# Substitutions in an antibody Fv against a BON domain-containing protein

The target was a BON domain-containing protein from Tevenvirinae: MSIANELIKVLNEAKVNQLEVNLQEVSDGIKVTISGDYAGATERVCDSLEEVVSCIKRDIYAYGII

Starting Fv (heavy chain H: and light chain L:, each numbered sequentially; target residues carry no prefix): VH: QVQLQESGGDLVKPGGSLRLSCAASGFTFSDAIMNWVRQAPGKGLEWLSSITPYNGRTNYADSVKGRFTISRDNAKNSLYLQMNSLRAEDTAVYYCARDLPTRFSAGDFDYWGQGTLVTVSS VL: QSALTQPPSASGSPGQSVTISCTGTSSDVGGLHFASWYQQHPGKAPKLMIYEKSKRPSGVPDRFSGSKSGNTASLTVSGLQAEDEADYFCSSTTFDLKLVFGGGTKLTVL

Predicted complex (target, then binder):
Amino acid sequence: MSIANELIKVLNEAKVNQLEVNLQEVSDGIKVTISGDYAGATERVCDSLEEVVSCIKRDIYAYGII
Amino acid sequence: QVQLQESGGDLVKPGGSLRLSCAASGFTFSDAIMNWVRQAPGKGLEWLSSITPYNGRTNYADSVKGRFTISRDNAKNSLYLQMNSLRAEDTAVYYCARDLPTRFSAGDFDYWGQGTLVTVSS
Amino acid sequence: QSALTQPPSASGSPGQSVTISCTGTSSDVGGLHFASWYQQHPGKAPKLMIYEKSKRPSGVPDRFSGSKSGNTASLTVSGLQAEDEADYFCSSTTFDLKLVFGGGTKLTVL
Repeated sequence: MSIANELIKVLNEAKVNQLEVNLQEVSDGIKVTISGDYAGATERVCDSLEEVVSCIKRDIYAYGII
Repeated sequence: QVQLQESGGDLVKPGGSLRLSCAASGFTFSDAIMNWVRQAPGKGLEWLSSITPYNGRTNYADSVKGRFTISRDNAKNSLYLQMNSLRAEDTAVYYCARDLPTRFSAGDFDYWGQGTLVTVSS
Repeated sequence: QSALTQPPSASGSPGQSVTISCTGTSSDVGGLHFASWYQQHPGKAPKLMIYEKSKRPSGVPDRFSGSKSGNTASLTVSGLQAEDEADYFCSSTTFDLKLVFGGGTKLTVL
């Protein structure tokens, strides 16, 4: 599965789990912002789409509702 | 100060069962992802299982899936590992470990117990 | 069986620097997204030295440093001291959130 397809999958999974995800290109990478009812807002600058996917999956595991 | 203490390691026969416990103190146990890791004598580390604090989600290494069950009791600050259908290759020191309490931490274990020895032998 | 490959041993003299490598061997861990390093002395539990590629937990001296390039994470121990003699394990998480450890590297201080 391509990394683009994996990213789409985890963004959909985050939404189903009531996690808000925002991705923003910044000068030194990709800023990932995630928030939800059990998890306060947080952000991290990632070096790659693979890292972005991993960050989202971890928060779904830890804080997802399903 | 953070403390984790495993107990329940014993000598058991193949096919037997054993329940390990891990008593936690010095941190908010109910907010922590908890893990079991084992180390066979003279060998490397093998992650076995994790459990989340809020939703009780679990994950398992393929080597133990279906035989081992991780659980937690937040009221007792305790983590458990139920081990069934034990095999000689399950012989190891078993550690409980706390996942680092930061966002996006992916299996980074900042505190470990001292370990409890499980021996599976006829 | 490990998807992370480490050299079985490394050595250096007191005051020197040593670098231990950790290379991913599958697509699930090849990026080393959350590469971490553990130190283990004989008979003791492992101690987290580096997480998220290059971050040090509180209390870990800054002579321990981590980095990542492509599918390879590196732990560098500078200013080697006798107490640095130990086993070192790298770890990473797969996309299905399973943790894998490297086979370990025995560091000897000569």

All structures and effects on binding were computed predictions, not measurements.

Trial 1. H:F104P with L:F34Y left the ranking essentially unchanged, so the starting design remained the current lead. In CDR-H3, proline kept the phenylalanine's contacts with R44, C55 and D59 but not I34, T42 or E43. The CDR-L1 tyrosine additionally reached R58, and H:R103 gained hydrogen bonds, which may have compensated.

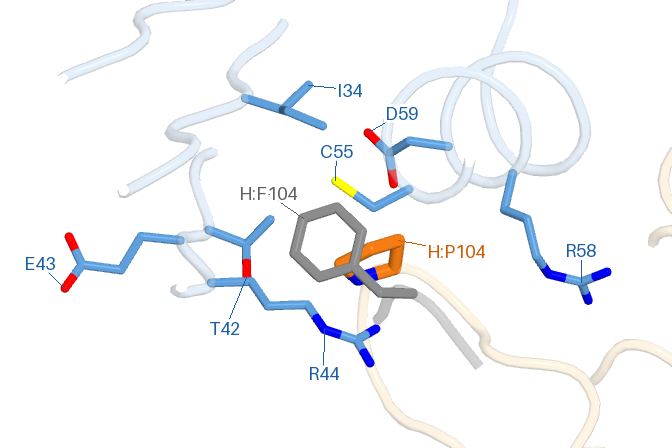
H:F104P near I34, T42, R44, C55 and D59, with the old side chain gray, the new one orange and target residues blue. In every panel, a dashed line is a polar contact in that particular model; some don't hold up in repeat predictions, and the text doesn't count them.

Trial 2. H:I33D, L:H33N and L:F95K made no appreciable predicted difference and were not kept. L:N33 touched E51 but no longer E50 or S54, while H:D33 and L:K95 found no stable partners. H:S50 also lost its hydrogen bonds to Y61, although H:N55 gained bonds to the target backbone. The contacts do not readily explain why these losses were tolerated.

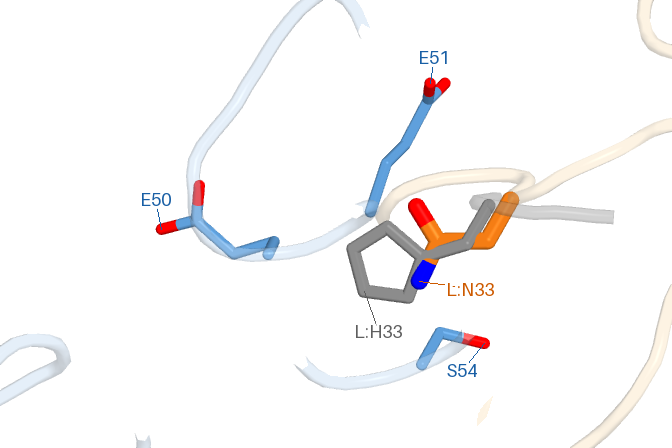
L:H33N beside E50, E51 and S54.

Trial 3. H:T52S with H:Y54R produced a large predicted gain and became the current lead. In CDR-H2, the tyrosine had simply rested against Y63. Arginine, long and positively charged, kept that contact, hydrogen-bonded to the Y63 backbone and formed a salt bridge with D37. The smaller serine still touched Y61, perhaps leaving room for the new packing of H:I33 on Y61 and H:P53 on A62. Neither substitution can be credited alone.

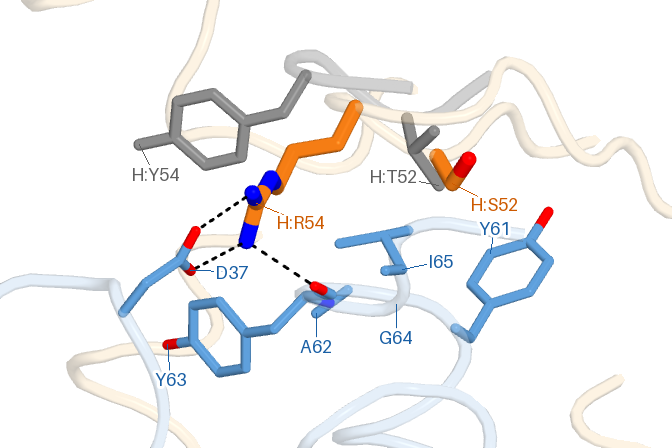
H:Y54R and H:T52S with D37, Y61, A62 and Y63.

Trial 4. With H:S52M and L:F95M, the modelled interface deteriorated sharply, and the pair was dropped. H:M52 reached A62 as well as Y61, but the pose shifted and H:I33 lost both. In CDR-L3, methionine touched S54 and K57, giving up I3, E50 and a backbone hydrogen bond to K57. Crowding near Y61 is a plausible cause.

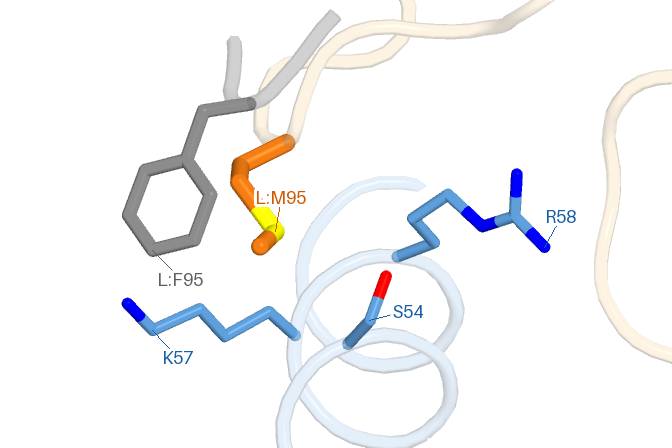
L:F95M near S54, K57 and R58, with the old binder overlaid on the new pose.

Trial 5. H:R57Y with H:F104Y ranked about level with the current lead, which was retained. H:Y57 lost the arginine's salt bridge to E13 but preserved hydrogen bonds to Y61 and I66, and its packing against I66 may have compensated. H:Y104 made no lasting contact, though in this lead H:F104 had offered only a backbone hydrogen bond to R58.

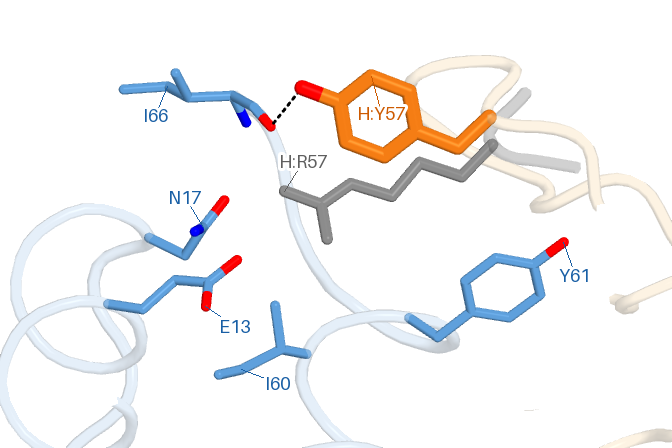
H:R57Y with E13, Y61 and I66.

Trial 6. H:G107F and L:G30E were predicted to stabilize the complex and were carried forward. The CDR-H3 glycine had only grazed R58, whereas phenylalanine lay against both R58 and Y61; an aromatic ring suits the flat surfaces of arginine and tyrosine. This packing probably outweighed the lost salt bridge between H:D99 and R58. L:E30 had no stable contact here, but its contribution was not isolated.

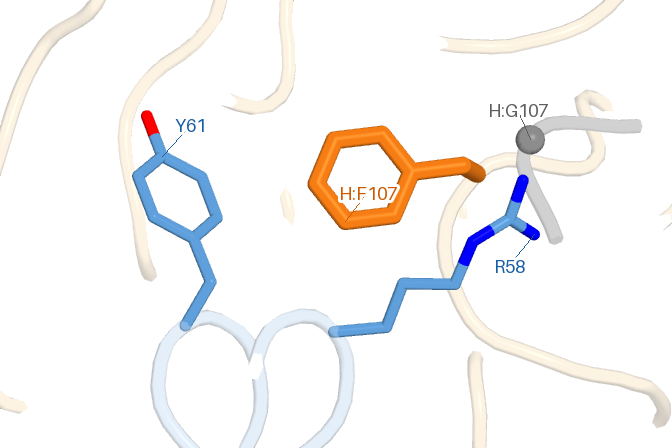
H:G107F beside R58 and Y61.

Trial 7. Predicted affinity decreased with H:N59D and H:S105R, and neither was kept. H:D59, like the asparagine, only brushed Y61. The new CDR-H3 arginine touched R44 and C55 but brought its positive charge close to that of R44. Repulsion may have contributed, along with lost packing by H:A106 on R58 and L:E52 on R44.

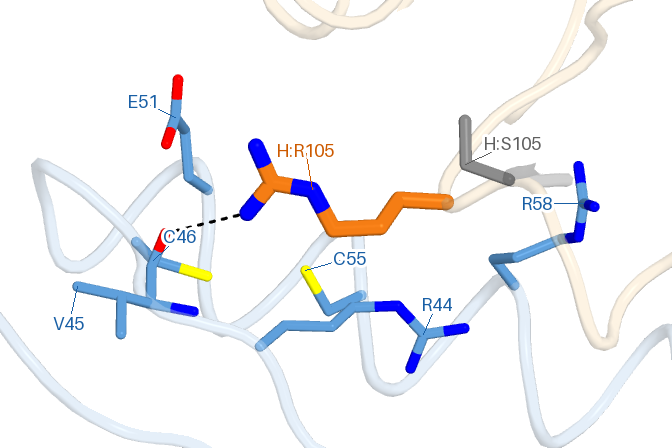
H:S105R near R44, C55 and R58, with the old binder overlaid on the new pose.

Trial 8. H:S52L with H:N59S ranked far lower than the current lead. Leucine still met Y61, but H:S50 lost its packing and backbone hydrogen bond there, and H:R54 lost D37. H:S59 gave up only a marginal contact. As with methionine, a bulkier replacement for H:S52 seemed to unsettle its neighbours.

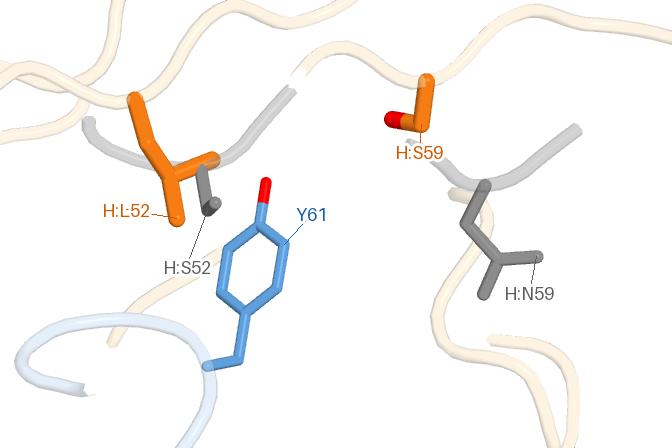
H:S52L and H:N59S around Y61.

Trial 9. H:I33F with L:F95R brought a large predicted loss and was set aside. The CDR-H1 phenylalanine added Y63 to the isoleucine's contacts with Y61 and A62, but the pose moved, and H:S50 and H:S52 no longer packed against Y61. L:R95 lost the contacts with E50 and K57. A larger side chain can gain a partner while the surrounding fit worsens.

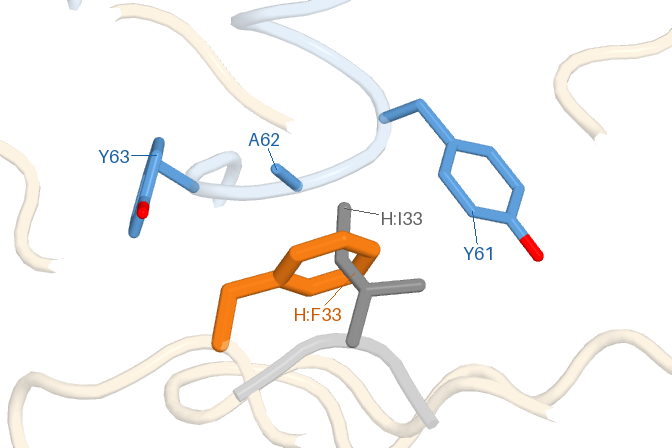
H:I33F with Y61, A62 and Y63.

Trial 10. H:R57N and H:T58I were predicted to destabilize the complex and were discarded. Asparagine held on to Y61 but lost the E13 salt bridge and the hydrogen bond to the I66 backbone; H:I58 remained peripheral. Since the tolerated tyrosine of trial 5 also lost E13, reaching I66 may have mattered more than charge.

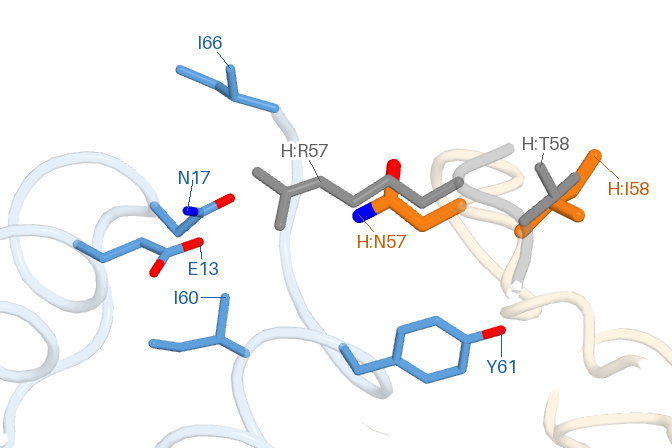
H:R57N and H:T58I near E13, Y61 and I66.

Trial 11. The modelled interface deteriorated with H:P101E and L:E52G, leaving the current lead in place. The CDR-H3 proline had packed against A62 and Y63, and the CDR-L2 glutamate had formed a salt bridge with R44. Neither replacement engaged the target consistently, so either loss could have been responsible.

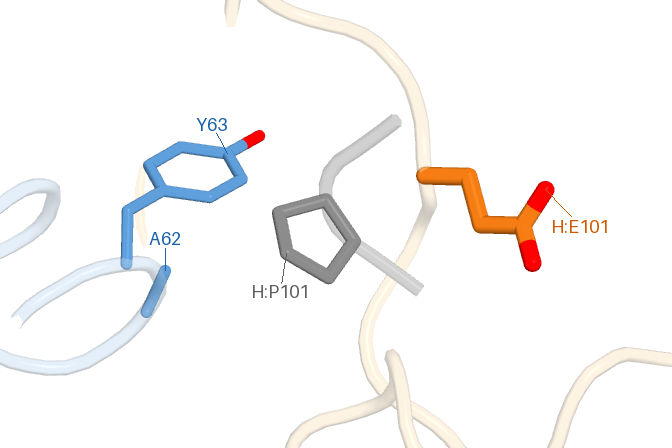
H:P101E beside A62 and Y63.

Trial 12. Predicted affinity decreased steeply with H:S52D and L:L97I, which were not adopted. L:I97 preserved the leucine's contacts with K57, R58 and Y61. H:D52, however, scarcely reached Y61, while H:S50 lost its packing and backbone hydrogen bond there and H:R54 lost D37. Aspartate was the likelier cause, since enclosing an unpaired charge is costly.

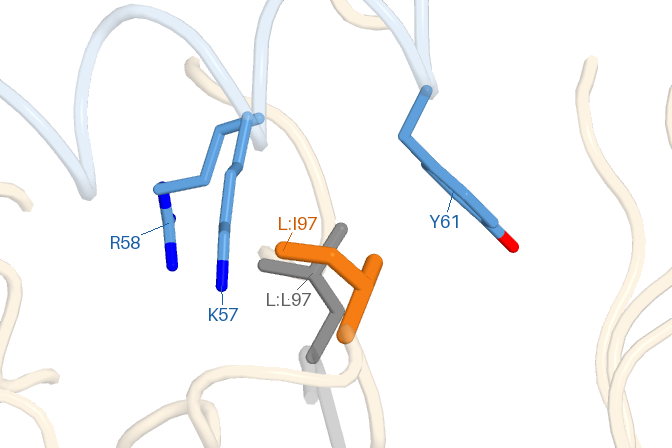
L:L97I with K57, R58 and Y61.

Trial 13. H:I33G, H:R54I and H:T58Y together ranked far lower and were dropped. Glycine removed the packing against Y61 and A62. H:I54 touched Y38, Y63 and I65, but its nonpolar side chain could not reproduce the arginine's bonds to D37 and the Y63 backbone. H:Y58 stayed marginal, making the other substitutions the likelier causes.

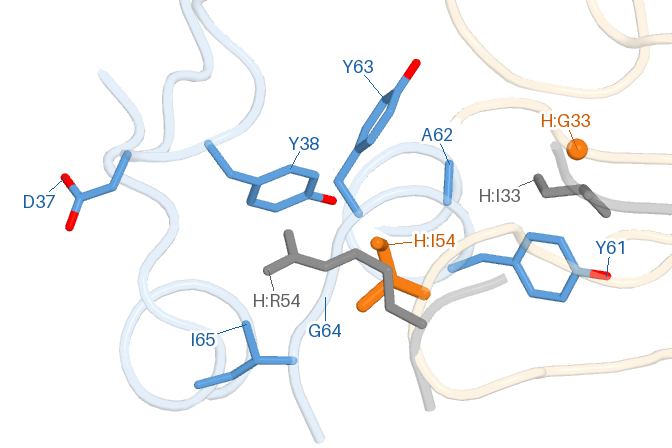
H:R54I and H:I33G near D37, Y38, Y61, A62 and Y63.

Trial 14. With H:D99G, H:A106W and H:F109L, the modelled interface improved, and all three entered the current lead. Alanine had contacted only R58, whereas the broad tryptophan ring spanned R58, A62 and Y63, taking over the latter two from H:P101. H:D31 and H:R54 engaged Y38, while the D37 salt bridge disappeared, suggesting it was dispensable. H:G99 and H:L109 made no lasting contacts but might have reshaped CDR-H3.

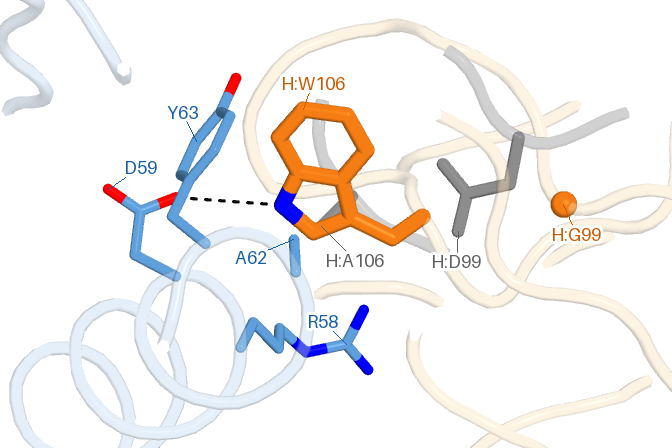
H:A106W and H:D99G with R58, D59, A62 and Y63.

Trial 15. A large predicted loss followed H:I33F, H:R54I and H:R103Q, so none was kept. H:R103 had formed a salt bridge with D59 and hydrogen bonds to the backbones of I34, A39 and G40; the shorter, neutral glutamine merely touched T42. H:I54 lost Y38 and the hydrogen bond to Y63. H:F33 kept the isoleucine's partners, but H:S52 again lost Y61.

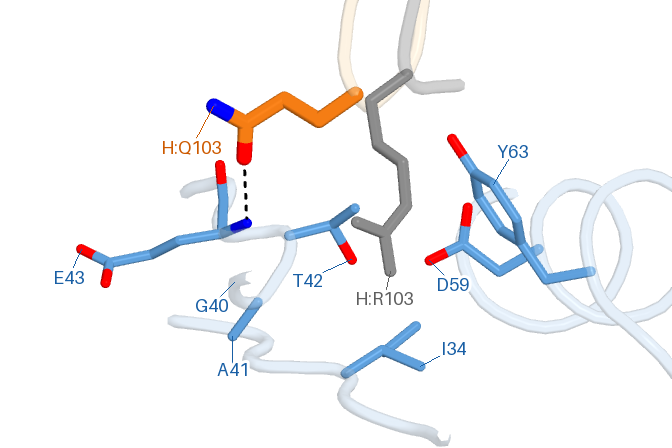
H:R103Q among I34, G40, T42, D59 and Y63.

Trial 16. H:N55H with H:F107G was predicted to destabilize the complex strongly and was discarded. Asparagine had lain along the target's C-terminus, hydrogen-bonding to the backbones of G64 and I66, whereas histidine engaged only I65. Restoring glycine removed the aromatic packing on R58 and Y61, a result consistent with trial 6.

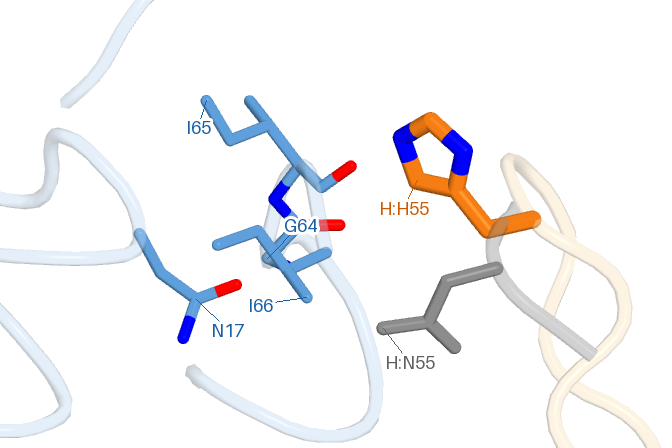
H:N55H near G64, I65 and I66.

Trial 17. H:R54Y with H:F104G ranked much lower than the current lead. Tyrosine touched A62 and Y63 but lost Y38 and the hydrogen bond to Y63. Glycine made backbone hydrogen bonds to R44 and R58, yet left the phenylalanine's packing on I34, T42, R44, C55 and D59 unreplaced. Because proline and tyrosine had been tolerated there in earlier leads, H:R54Y may have borne much of the cost.

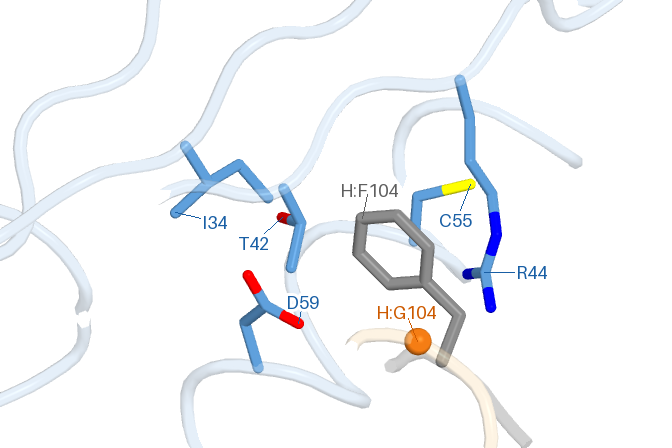
H:F104G with I34, T42, R44, C55 and D59.

Trial 18. H:S50T with L:F95R gave a predicted loss and was not kept. Threonine retained the backbone hydrogen bond to Y61 but lost the side-chain one, perhaps because its methyl group reoriented the hydroxyl. L:R95 exchanged packing on E50 for a salt bridge with E6, while the hydrogen bonds from H:D31 to Y38 and H:R54 to Y63 vanished.

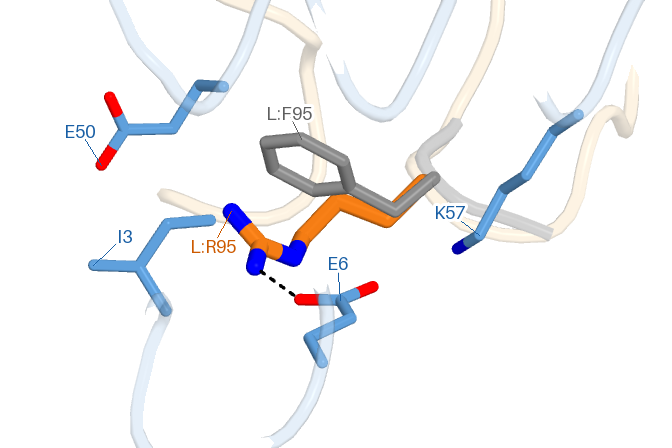
L:F95R near I3, E6, E50 and K57.

The best design came from trial 14 and ranked far higher than the start. It carried H:T52S, H:Y54R, H:D99G, H:A106W, H:G107F, H:F109L and L:G30E.

Final sequence: VH: QVQLQESGGDLVKPGGSLRLSCAASGFTFSDAIMNWVRQAPGKGLEWLSSISPRNGRTNYADSVKGRFTISRDNAKNSLYLQMNSLRAEDTAVYYCARGLPTRFSWFDLDYWGQGTLVTVSS VL: QSALTQPPSASGSPGQSVTISCTGTSSDVEGLHFASWYQQHPGKAPKLMIYEKSKRPSGVPDRFSGSKSGNTASLTVSGLQAEDEADYFCSSTTFDLKLVFGGGTKLTVL

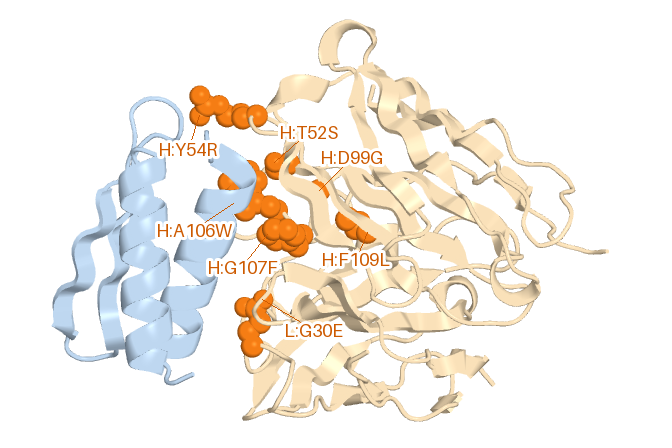
The final complex, with the target pale blue, the binder pale orange and side chains that differ from the start as orange spheres.

Overall, the predictions favored a binder that enclosed R58 and the stretch from Y61 to I66, although every preference was inferred from combined substitutions. In CDR-H3, they favored aromatic rings at H:W106 and H:F107, with H:R103 supplying a long, positive hydrogen-bond donor near D59. Around Y61, they favored aliphatic H:I33 and the small hydroxyl side chains of H:S50 and H:S52, while H:R54, H:N55 and H:R57 bonded to the target's backbone. The light chain supplied complementary charges in the final model, pairing L:E52 with R44 and L:E30 with R58.

The predictions disfavored bulk or negative charge in place of H:S52, glycine or phenylalanine for H:I33, isoleucine or tyrosine for H:R54, and added positive charge beside R44. No design that replaced L:F95 ranked higher.